The target is a CBS domain-containing protein from the Parcubacteria group, and the sequence shown may be just one domain of it. Its site combines a helical face, carrying both hydrophobic and basic side chains, with neighboring strands and loops.

Target sequence: MSMSETKKYSVSEYMKKDVVTISSSATLKDALKLLIKKNTNGCVVVDKNNQVVGILSSWDIIQYIVPHFETDKLVSSEADEFLIKQVKELSTHPIAKCITTKIQTVYQQTSIMEASALLSEFRIRQLPVVNTKKELIGYINRTNIKRAFGDILGIKP

Starting binder: FFFFDDDDDEEYLYRIFRRLASLIKQAPSDSPESRLLMYIMYLLARIFFRDEESIRYFEKFIYRLFN

A model of the two together, with the target as the first chain:
């Protein structure tokens, strides 16, 4: 097996096209509803032209919300009402305030070896796949990488 | 749960590692093929084994494959 043989295996052959997305103009309420509806802990953020802006995870949302809590009021008999009110107020905030925008992406023609190196180097769980206009076309994760190396090595699932 | 649905077929992953170990043993020492196979093993290990317990399990597994 040689490096040139591995380059025949591209992201386009293993990526998934069904990506959970949200508009960059959305609110935290929209994001929470989407994550619950899709039973997922994250989504890709796109603009009006379907260009990737970043990613938004449940962790991003939690990291944004937690510093806004007024802990003084959580020790009173009215704590539940204050918590609900604070969550409702925060839910109108734009997701732009908590998006992870410094992310890695790949192209359809990116080799499986290159995609794997990015996942390994940056310790990330998935890579959005974009075209030359930065428009989202799919994603690739470690399950896809595992399948690709299984094929490279001649191992059936 | 991971972002964008992930399967957990760990048996398939370990079959891949076993094949890699076998091919590395068969390849000439310090050959381009041997280095490529070891690099693939390195990448997969880093992608799939991210916590201390998983790393220790993988180290024991690799030791057994090569000894």
């Amino acid at each position: 097996m040689s490096m040139s043989e591995t380059k025949k295996y591209s992201v386009s052959e293993y990526m998934k096209k069904d990506v959970v997305t949200i508009s960059s103009s959305a609110t935290l309420k929209d994001a929470l509803k989407l994550l619950i509806k899709k039973n997922t802990n994250g989504c890709v953020v796109v603009d009006k032209n379907n260009q990737v802006v970043g990613i938004l995870s449940s962790w991003d949302i939690i990291q944004y919300i937690v510093p806004h809590f007024e802990t003084d009021k959580l020790v009173s008999s009215e704590a539940d009402e204050f918590l609900i009110k604070q969550v409702k107020e925060l839910s109108t905030h734009p997701i732009a305030k908590c998006i992870t925008t410094k992310i890695q992406t790949v192209y359809q023609q990116t080799s499986i070896m290159e995609a794997s190196a990015l996942l390994s180097e940056f310790r990330i769980r998935q890579l959005p796949v974009v075209n030359t206009k930065k428009e989202l076309i799919g994603y690739i994760n470690r399950t896809n990488i595992k399948r690709a190396f299984g094929d490279i090595l001649g191992i059936k699932p | 749960f991971f972002f964008f649905d992930d399967d957990d077929d760990e048996e398939y992953l370990y079959r891949i590692f076993r094949r890699l170990a076998s091919l590395i043993k068969q390849a000439p020492s310090d050959s381009p093929e041997s280095r490529l196979l070891m690099y693939i093993m390195y990448l997969l290990a880093r992608i799939f084994f991210r916590d201390e317990e998983s790393i220790r399990y993988f180290e024991k597994f690799i030791y057994r494959l090569f000894n």

The 67-residue minibinder lays two helices against the helical face, while an N-terminal loop of phenylalanines and aspartates reaches toward the strands. All structures here are computed, so every effect on binding is a prediction and not a measurement. Each variant is compared with the parent, the best design up to that point.

## Variant 1: F4D/I16L

This pair is predicted to be neutral, so the parent stays. Binder Phe4 gives up a largely hydrophobic patch around target Val19, Cys43, Val44 and Tyr139, while Asp4 gains a salt bridge to target Lys16 and a hydrogen bond to Tyr139. In helix 1, Leu16 trades target Gly150 for Phe149. Gains and losses may cancel.

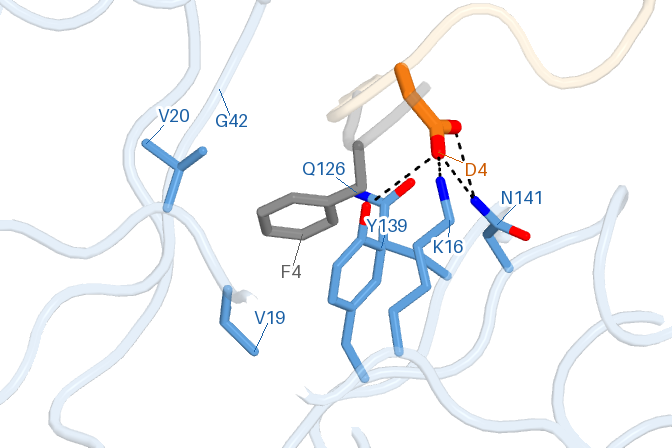
F4D near target Lys16, Val19 and Tyr139, with the old side chain gray, the new one orange and target residues blue. Dashes in these pictures mark polar contacts in a single prediction; the description keeps to bonds found in a majority of the models.

## Variant 2: Y12F/F48N

The variant is predicted to bind more weakly. In helix 1, Phe12 still packs well but cannot make tyrosine's hydrogen bond to the backbone of target Ile155. In helix 2, Asn48 hardly reaches target Arg142 and Lys146, whose long side chains supported the Phe48 ring. Either loss could matter.

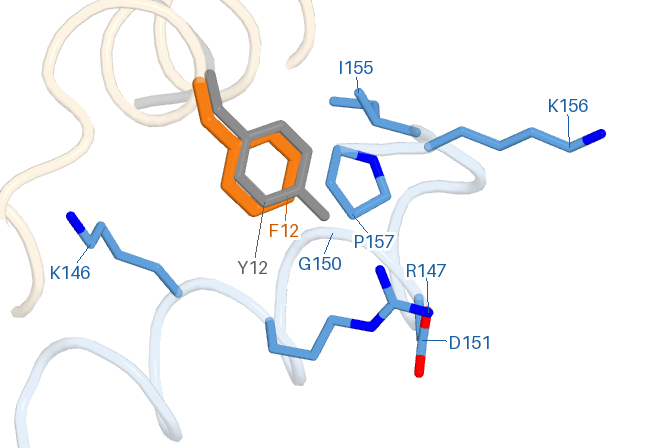
Y12F among target Lys146, Gly150, Ile155 and Pro157.

## Variant 3: D8Y/R46E

These mutations are predicted to be severely damaging. Loop position 8 has no lasting target contact with either residue. Glu46 removes a like-charge pairing with target Arg123, but forfeits Arg46's packing and hydrogen bonds with target Ser120. Binder Asp6 also loses its salt bridge to target Arg142. The lost bonds seem to outweigh any electrostatic relief.

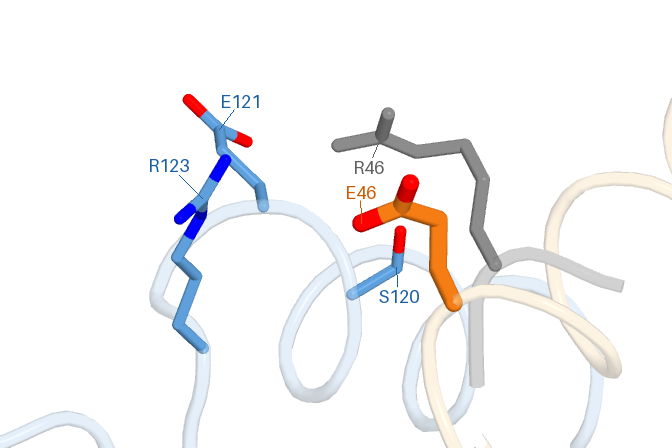
R46E beside target Ser120, Glu121 and Arg123.

## Variant 4: F4Y/F48Y

Two added hydroxyls are predicted to be harmless, though no improvement. Tyr4 keeps only target Tyr139 from the old patch and hydrogen-bonds to the backbone of target Asp18. Tyr48 preserves the packing on target Arg142 and Lys146 and bonds to the Arg142 backbone, suggesting that either ring suits this position.

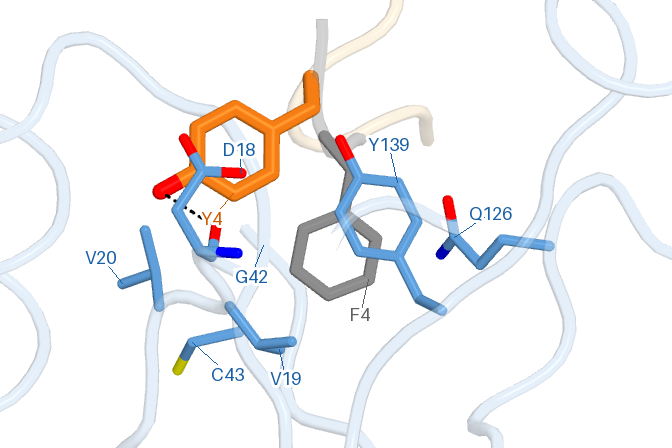
F4Y near target Asp18, Val19 and Tyr139.

## Variant 5: F2Y/R50T

This variant comes out ahead in the prediction and becomes the parent. Tyr2, like Phe2, only grazes the target. Just past helix 2, Thr50 gives up Arg50's hydrogen bonds to the backbone of target Leu119, Arg123 and Ile124, but also removes a positive charge beside Arg123. That relief may help, although neither mutation is tested alone.

The N-terminal loop also sits differently in this parent: binder Phe3 now occupies the patch that Phe4 held.

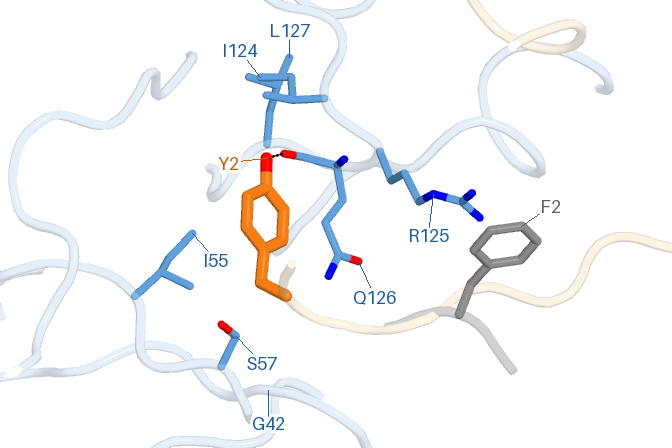
F2Y near target Gly42, Arg125 and Gln126, with the old binder overlaid on the new pose.

## Variant 6: F1M/F48E

The prediction puts this variant behind. Met1 of the binder packs on target Ile55, and Glu48 forms a salt bridge with target Arg142. However, the ring's packing disappears, as do hydrogen bonds from binder Asp5 to target Asn141 and binder Asp9 to target Lys146. Complementary charge appears a poor substitute for the ring.

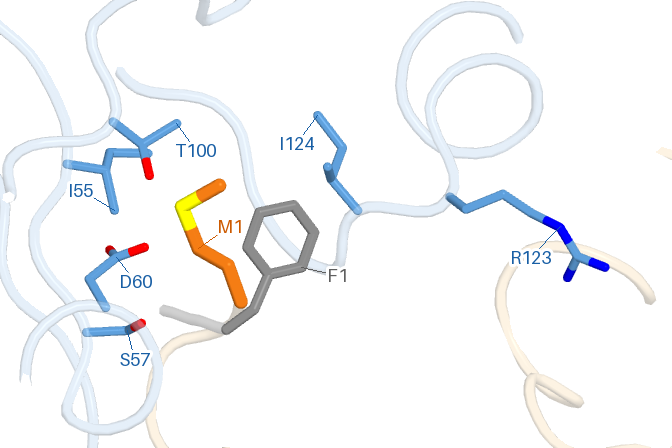
F1M near target Ile55 and Ser57.

## Variant 7: D7P/R19K

Both mutations are predicted to be tolerated together, leaving the parent in place. Pro7 abandons Asp7's hydrogen bond to target Thr143 and salt bridge to Lys146. In helix 1, Lys19 still packs on target Ile155 but loses the bond to the Leu153 backbone. A new salt bridge from binder Asp6 to target Lys16 may compensate.

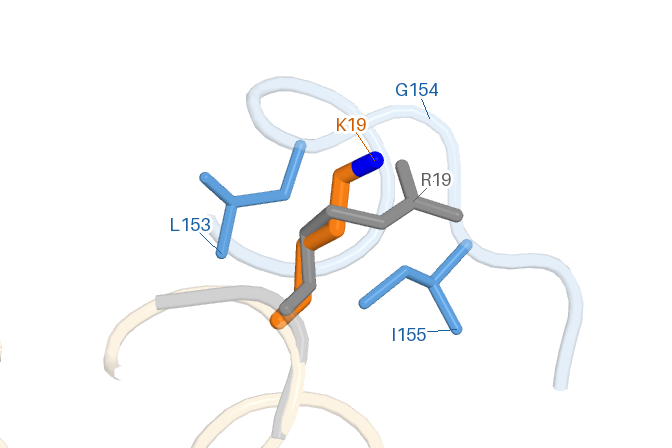
R19K beside target Leu153, Gly154 and Ile155.

## Variant 8: Y12F/F48D

This combination is predicted to be strongly deleterious. The model finds no reliable binding arrangement, so new contacts cannot be read. Plausibly, the short, charged Asp48 cannot cover target Arg142 and Lys146 as the ring does, and it comes on top of losing the Tyr12 hydroxyl.

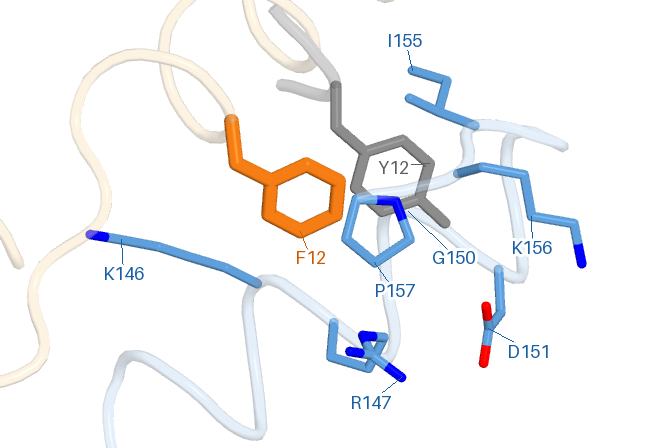
Y12F with target Lys146, Arg147, Ile155 and Pro157.

## Variant 9: Y2S/Y12A

Shrinking both tyrosines is predicted to be harmful. Ser2 in the binder remains peripheral. Ala12 only brushes target Lys146, whereas Tyr12 spanned Lys146, Arg147 and the segment from Ile155 to Pro157. Binder Arg15 also loses its bond to the backbone of target Lys156. The vacated surface is a likely cost.

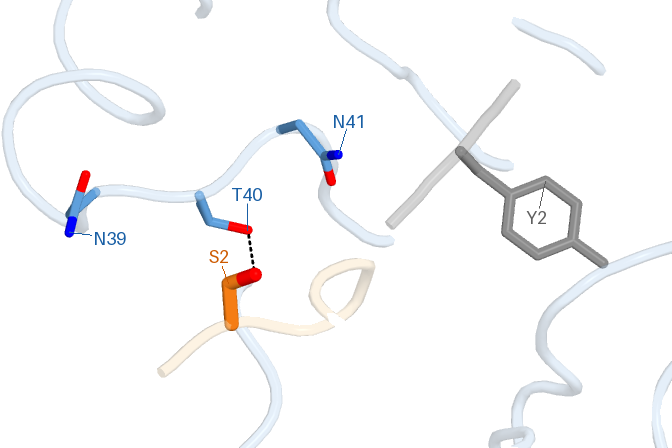
Y2S near target Asn39, Thr40 and Asn41, with the old binder superimposed on the new pose.

## Variant 10: D9E/Y12M

Weaker binding is predicted here. The longer Glu9 adds packing and a salt bridge with target Lys146. Met12 retains target Lys146 and Ile155 but misses Arg147, Lys156 and Pro157, and binder Phe3 loses part of its patch. A flexible chain seems not to replace the broad ring, even with an extra ion pair nearby.

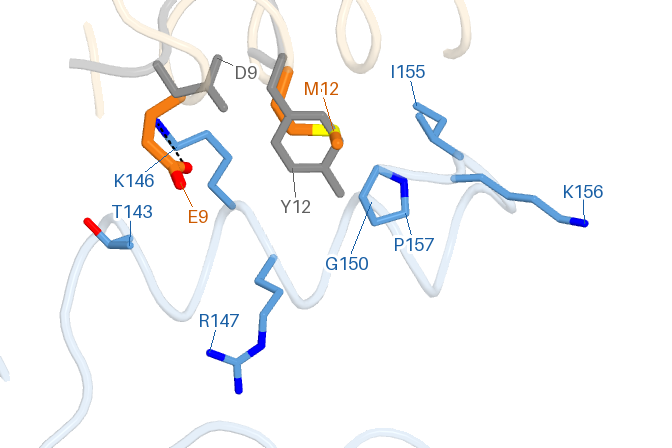
Y12M and D9E near target Lys146, Ile155 and Pro157.

## Variant 11: F3N/R19D

The variant falls far behind in the prediction. Asn3 packs only on target Arg125, leaving the hydrophobic patch and the hydrogen bond to target Gln126 that Phe3 held. Asp19 keeps target Ile155 but loses the Leu153 backbone bond. Lys19 lost that bond without a net penalty, so suspicion falls on the missing ring or the reversed charge.

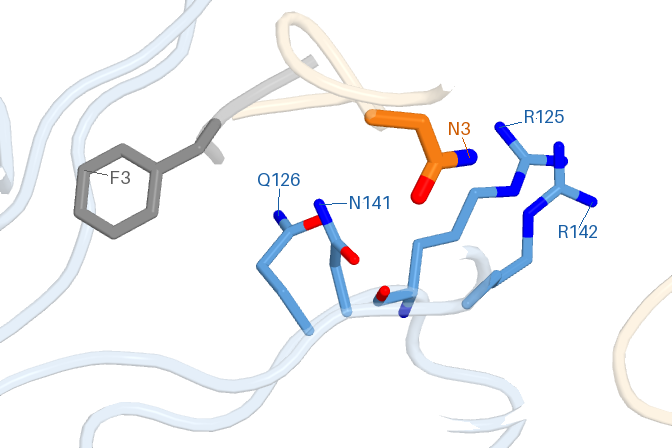
F3N near target Arg125 and Gln126, with the old binder laid over the new pose.

## Variant 12: L43Q/F48M

These helix 2 mutations are predicted to be very harmful. Gln43 exchanges leucine's packing on target Ser116 and Ala117 for a hydrogen bond to Ser120. Met48 still contacts target Arg142 and Lys146, though binder Asp9 loses its bond to Lys146. Burying a polar amide between the helices may cost more than its hydrogen bond repays.

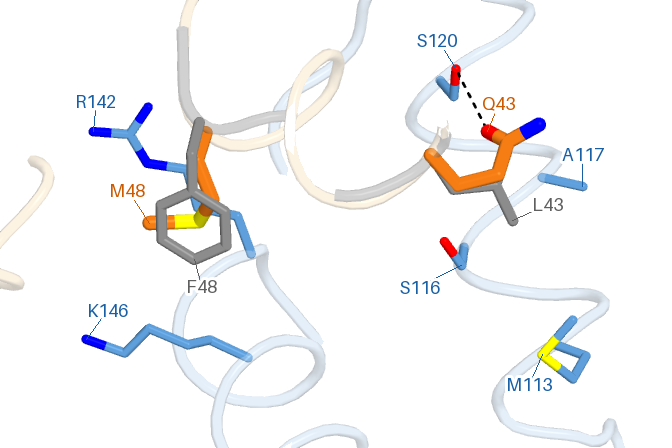
L43Q and F48M facing target Ser116, Ser120, Arg142 and Lys146.

## Variant 13: Y12F/F48N

On the current parent, this pair is again predicted to bind more weakly. Phe12 lacks the bond to the target Ile155 backbone, and Asn48 makes little contact with target Arg142 or Lys146. Binder Asp5 and Asp7 also lose their links to target Asn141 and Lys146, respectively, suggesting that the disturbance reaches the acidic loop.

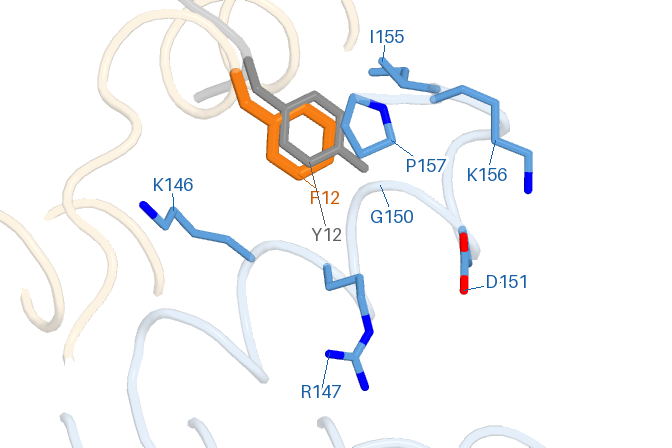
Y12F against target Lys146, Gly150 and Ile155.

## Variant 14: D7H/L13A

The predicted effect is strongly deleterious. His7 loses the hydrogen bond to target Thr143 and the salt bridge to Lys146, though binder Asp8 picks up the latter. In helix 1, Ala13 is too short to pack on Lys146. Since Pro7 was tolerated, losing Leu13 is the likelier cause, but histidine may also fit poorly.

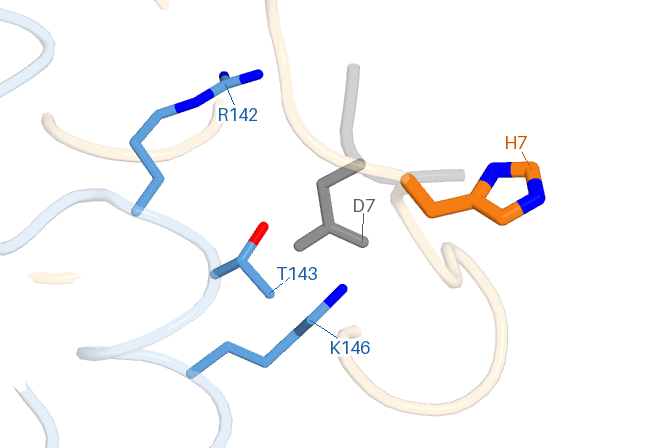
D7H near target Arg142, Thr143 and Lys146.

## Variant 15: F1L/L37F

This variant is predicted to bind about as tightly as the parent, which is kept. Leu1 makes no persistent contact, and Phe1 made little. In helix 2, Phe37 packs on target Leu153 where Leu37 packed on target Met1, apparently an even trade. Binder Thr50 gains a hydrogen bond, while binder Asp5 and Glu33 each lose one.

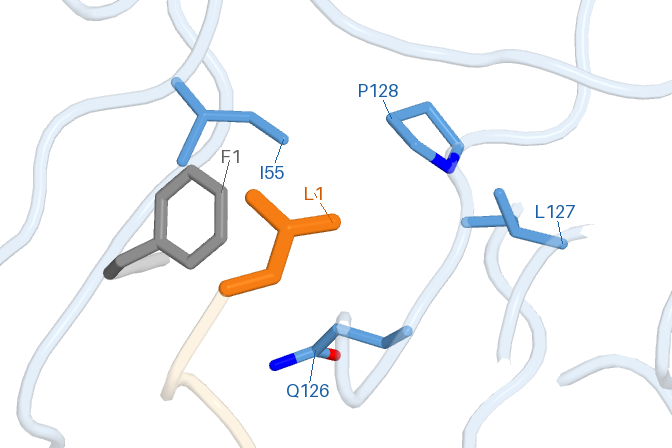
F1L near target Ile55 and Gln126, with the old binder placed on the new pose.

## Variant 16: R46K/F48M

These conservative-looking mutations are predicted to be damaging. Lys46 remains close to the positive target Arg123 but lacks arginine's hydrogen bonds to target Ser120, keeping the drawback without the benefit. Met48 retains contact with target Arg142 and Lys146, although the absent ring could still contribute.

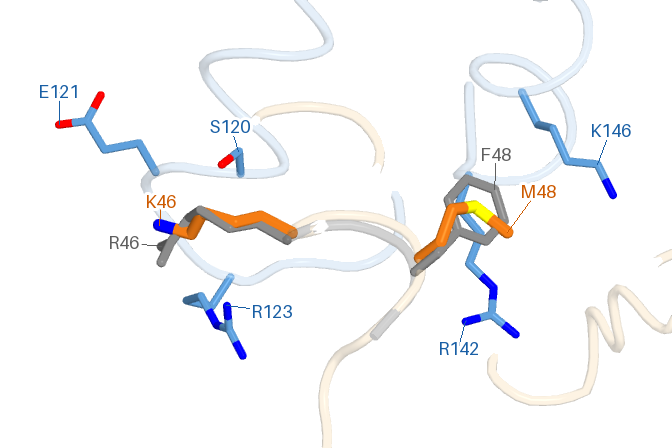
R46K and F48M with target Ser120, Arg123, Arg142 and Lys146.

## Variant 17: D5I/L20E

Much weaker binding is predicted, and no dependable pose emerges. The Ile5 side chain cannot replace Asp5 as a hydrogen-bond partner near target Asn141 and Thr143. In helix 1, Glu20 puts a charge where leucine packed on target Leu153. Both look chemically mismatched, but their effects cannot be separated.

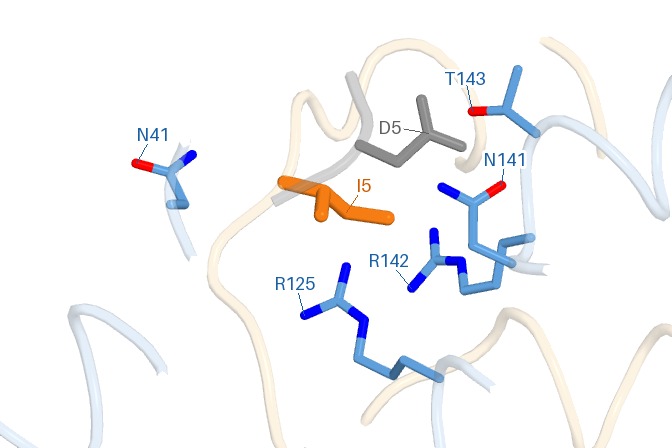
D5I near target Asn141, Arg142 and Thr143.

## Variant 18: D9S/L44I

This pair comes out behind in the prediction. Ser9 keeps the backbone hydrogen bond to target Lys146, and Ile44 in helix 2 still packs on target Phe149. Binder Asp7 loses its salt bridge to Lys146, but that loss was tolerated earlier, so the contacts do not readily explain the result.

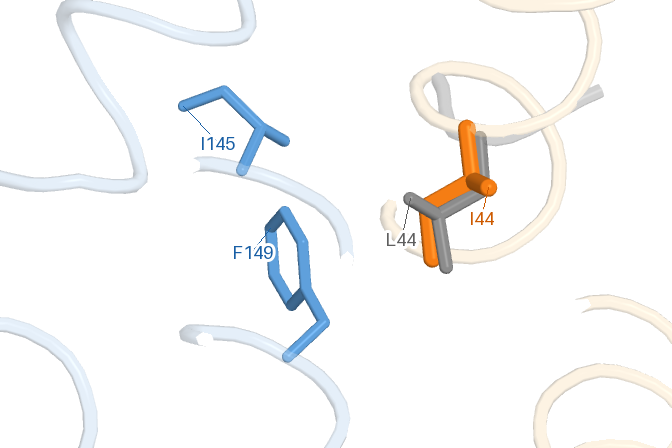
L44I beside target Ile145 and Phe149.

## Variant 19: F4D/I16L

On the current parent, this pair is predicted to be beneficial and is carried forward. Leu16 again reaches target Phe149, and Asp4 makes a backbone hydrogen bond to target Asn41. Binder Phe1 gains packing on target Arg125, and Tyr2 on target Thr100 and Ile103, while Tyr12 loses its bond to the target Ile155 backbone.

Unlike in variant 1, Phe4 has little contact to give up here. That may explain why the same mutations fare differently.

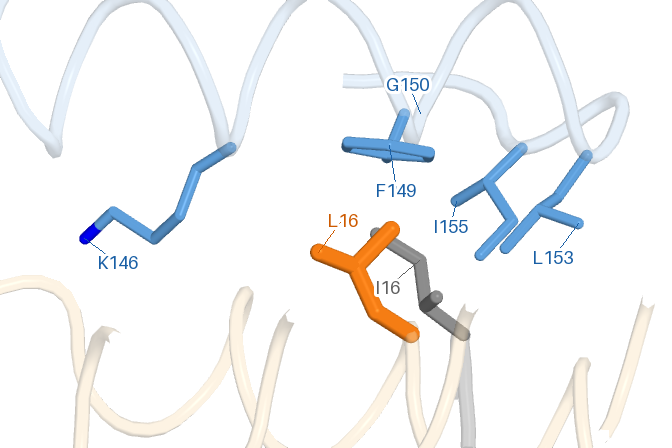
I16L among target Lys146, Phe149 and Ile155.

## The best design

The best design combines F2Y/R50T with F4D/I16L and is predicted to bind more tightly than the starting binder, with a confidently modeled interface.

Final sequence: FYFDDDDDDEEYLYRLFRRLASLIKQAPSDSPESRLLMYIMYLLARIFFTDEESIRYFEKFIYRLFN

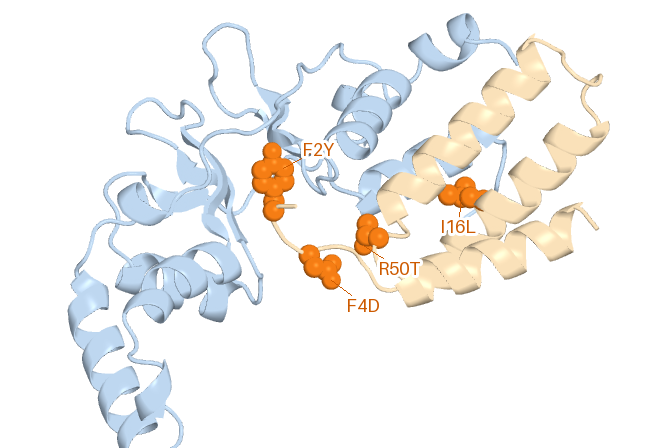
The final complex, with the target pale blue, the binder pale orange and side chains that differ from the start as orange spheres.

## What this target wants

Because mutations come in pairs, preferences at single positions are inferences. The predictions favor an aromatic N-terminal loop: in the best design, binder Tyr2 lies on target Ile55, Thr100, Ile103 and Ile124, and Phe3 on Gly42, Ile55 and Gln126. An acidic stretch follows, with binder Asp5 bonding to target Gln126, Tyr139 and Asn141, Asp6 pairing with Arg142, and the more replaceable Asp7 with Lys146.

On the helical face, they favor tyrosine at binder position 12 and phenylalanine or tyrosine at 48, covering target Lys146 and its neighbors. Aliphatic side chains at binder positions 13, 16, 20, 43 and 44 pack on target Lys146, Phe149, Leu153 and Ser116. Binder position 46 favors arginine for its bonds to target Ser120, position 19 accepts arginine or lysine, and 50 does well with small, uncharged threonine.

The predictions argue against shrinking the rings at binder positions 3, 12 and 48, or placing polar side chains at 20 and 43. They also caution against adding acids simply because the site is basic: variants that trade packing or hydrogen bonds at 46 or 48 for negative charge all come out behind.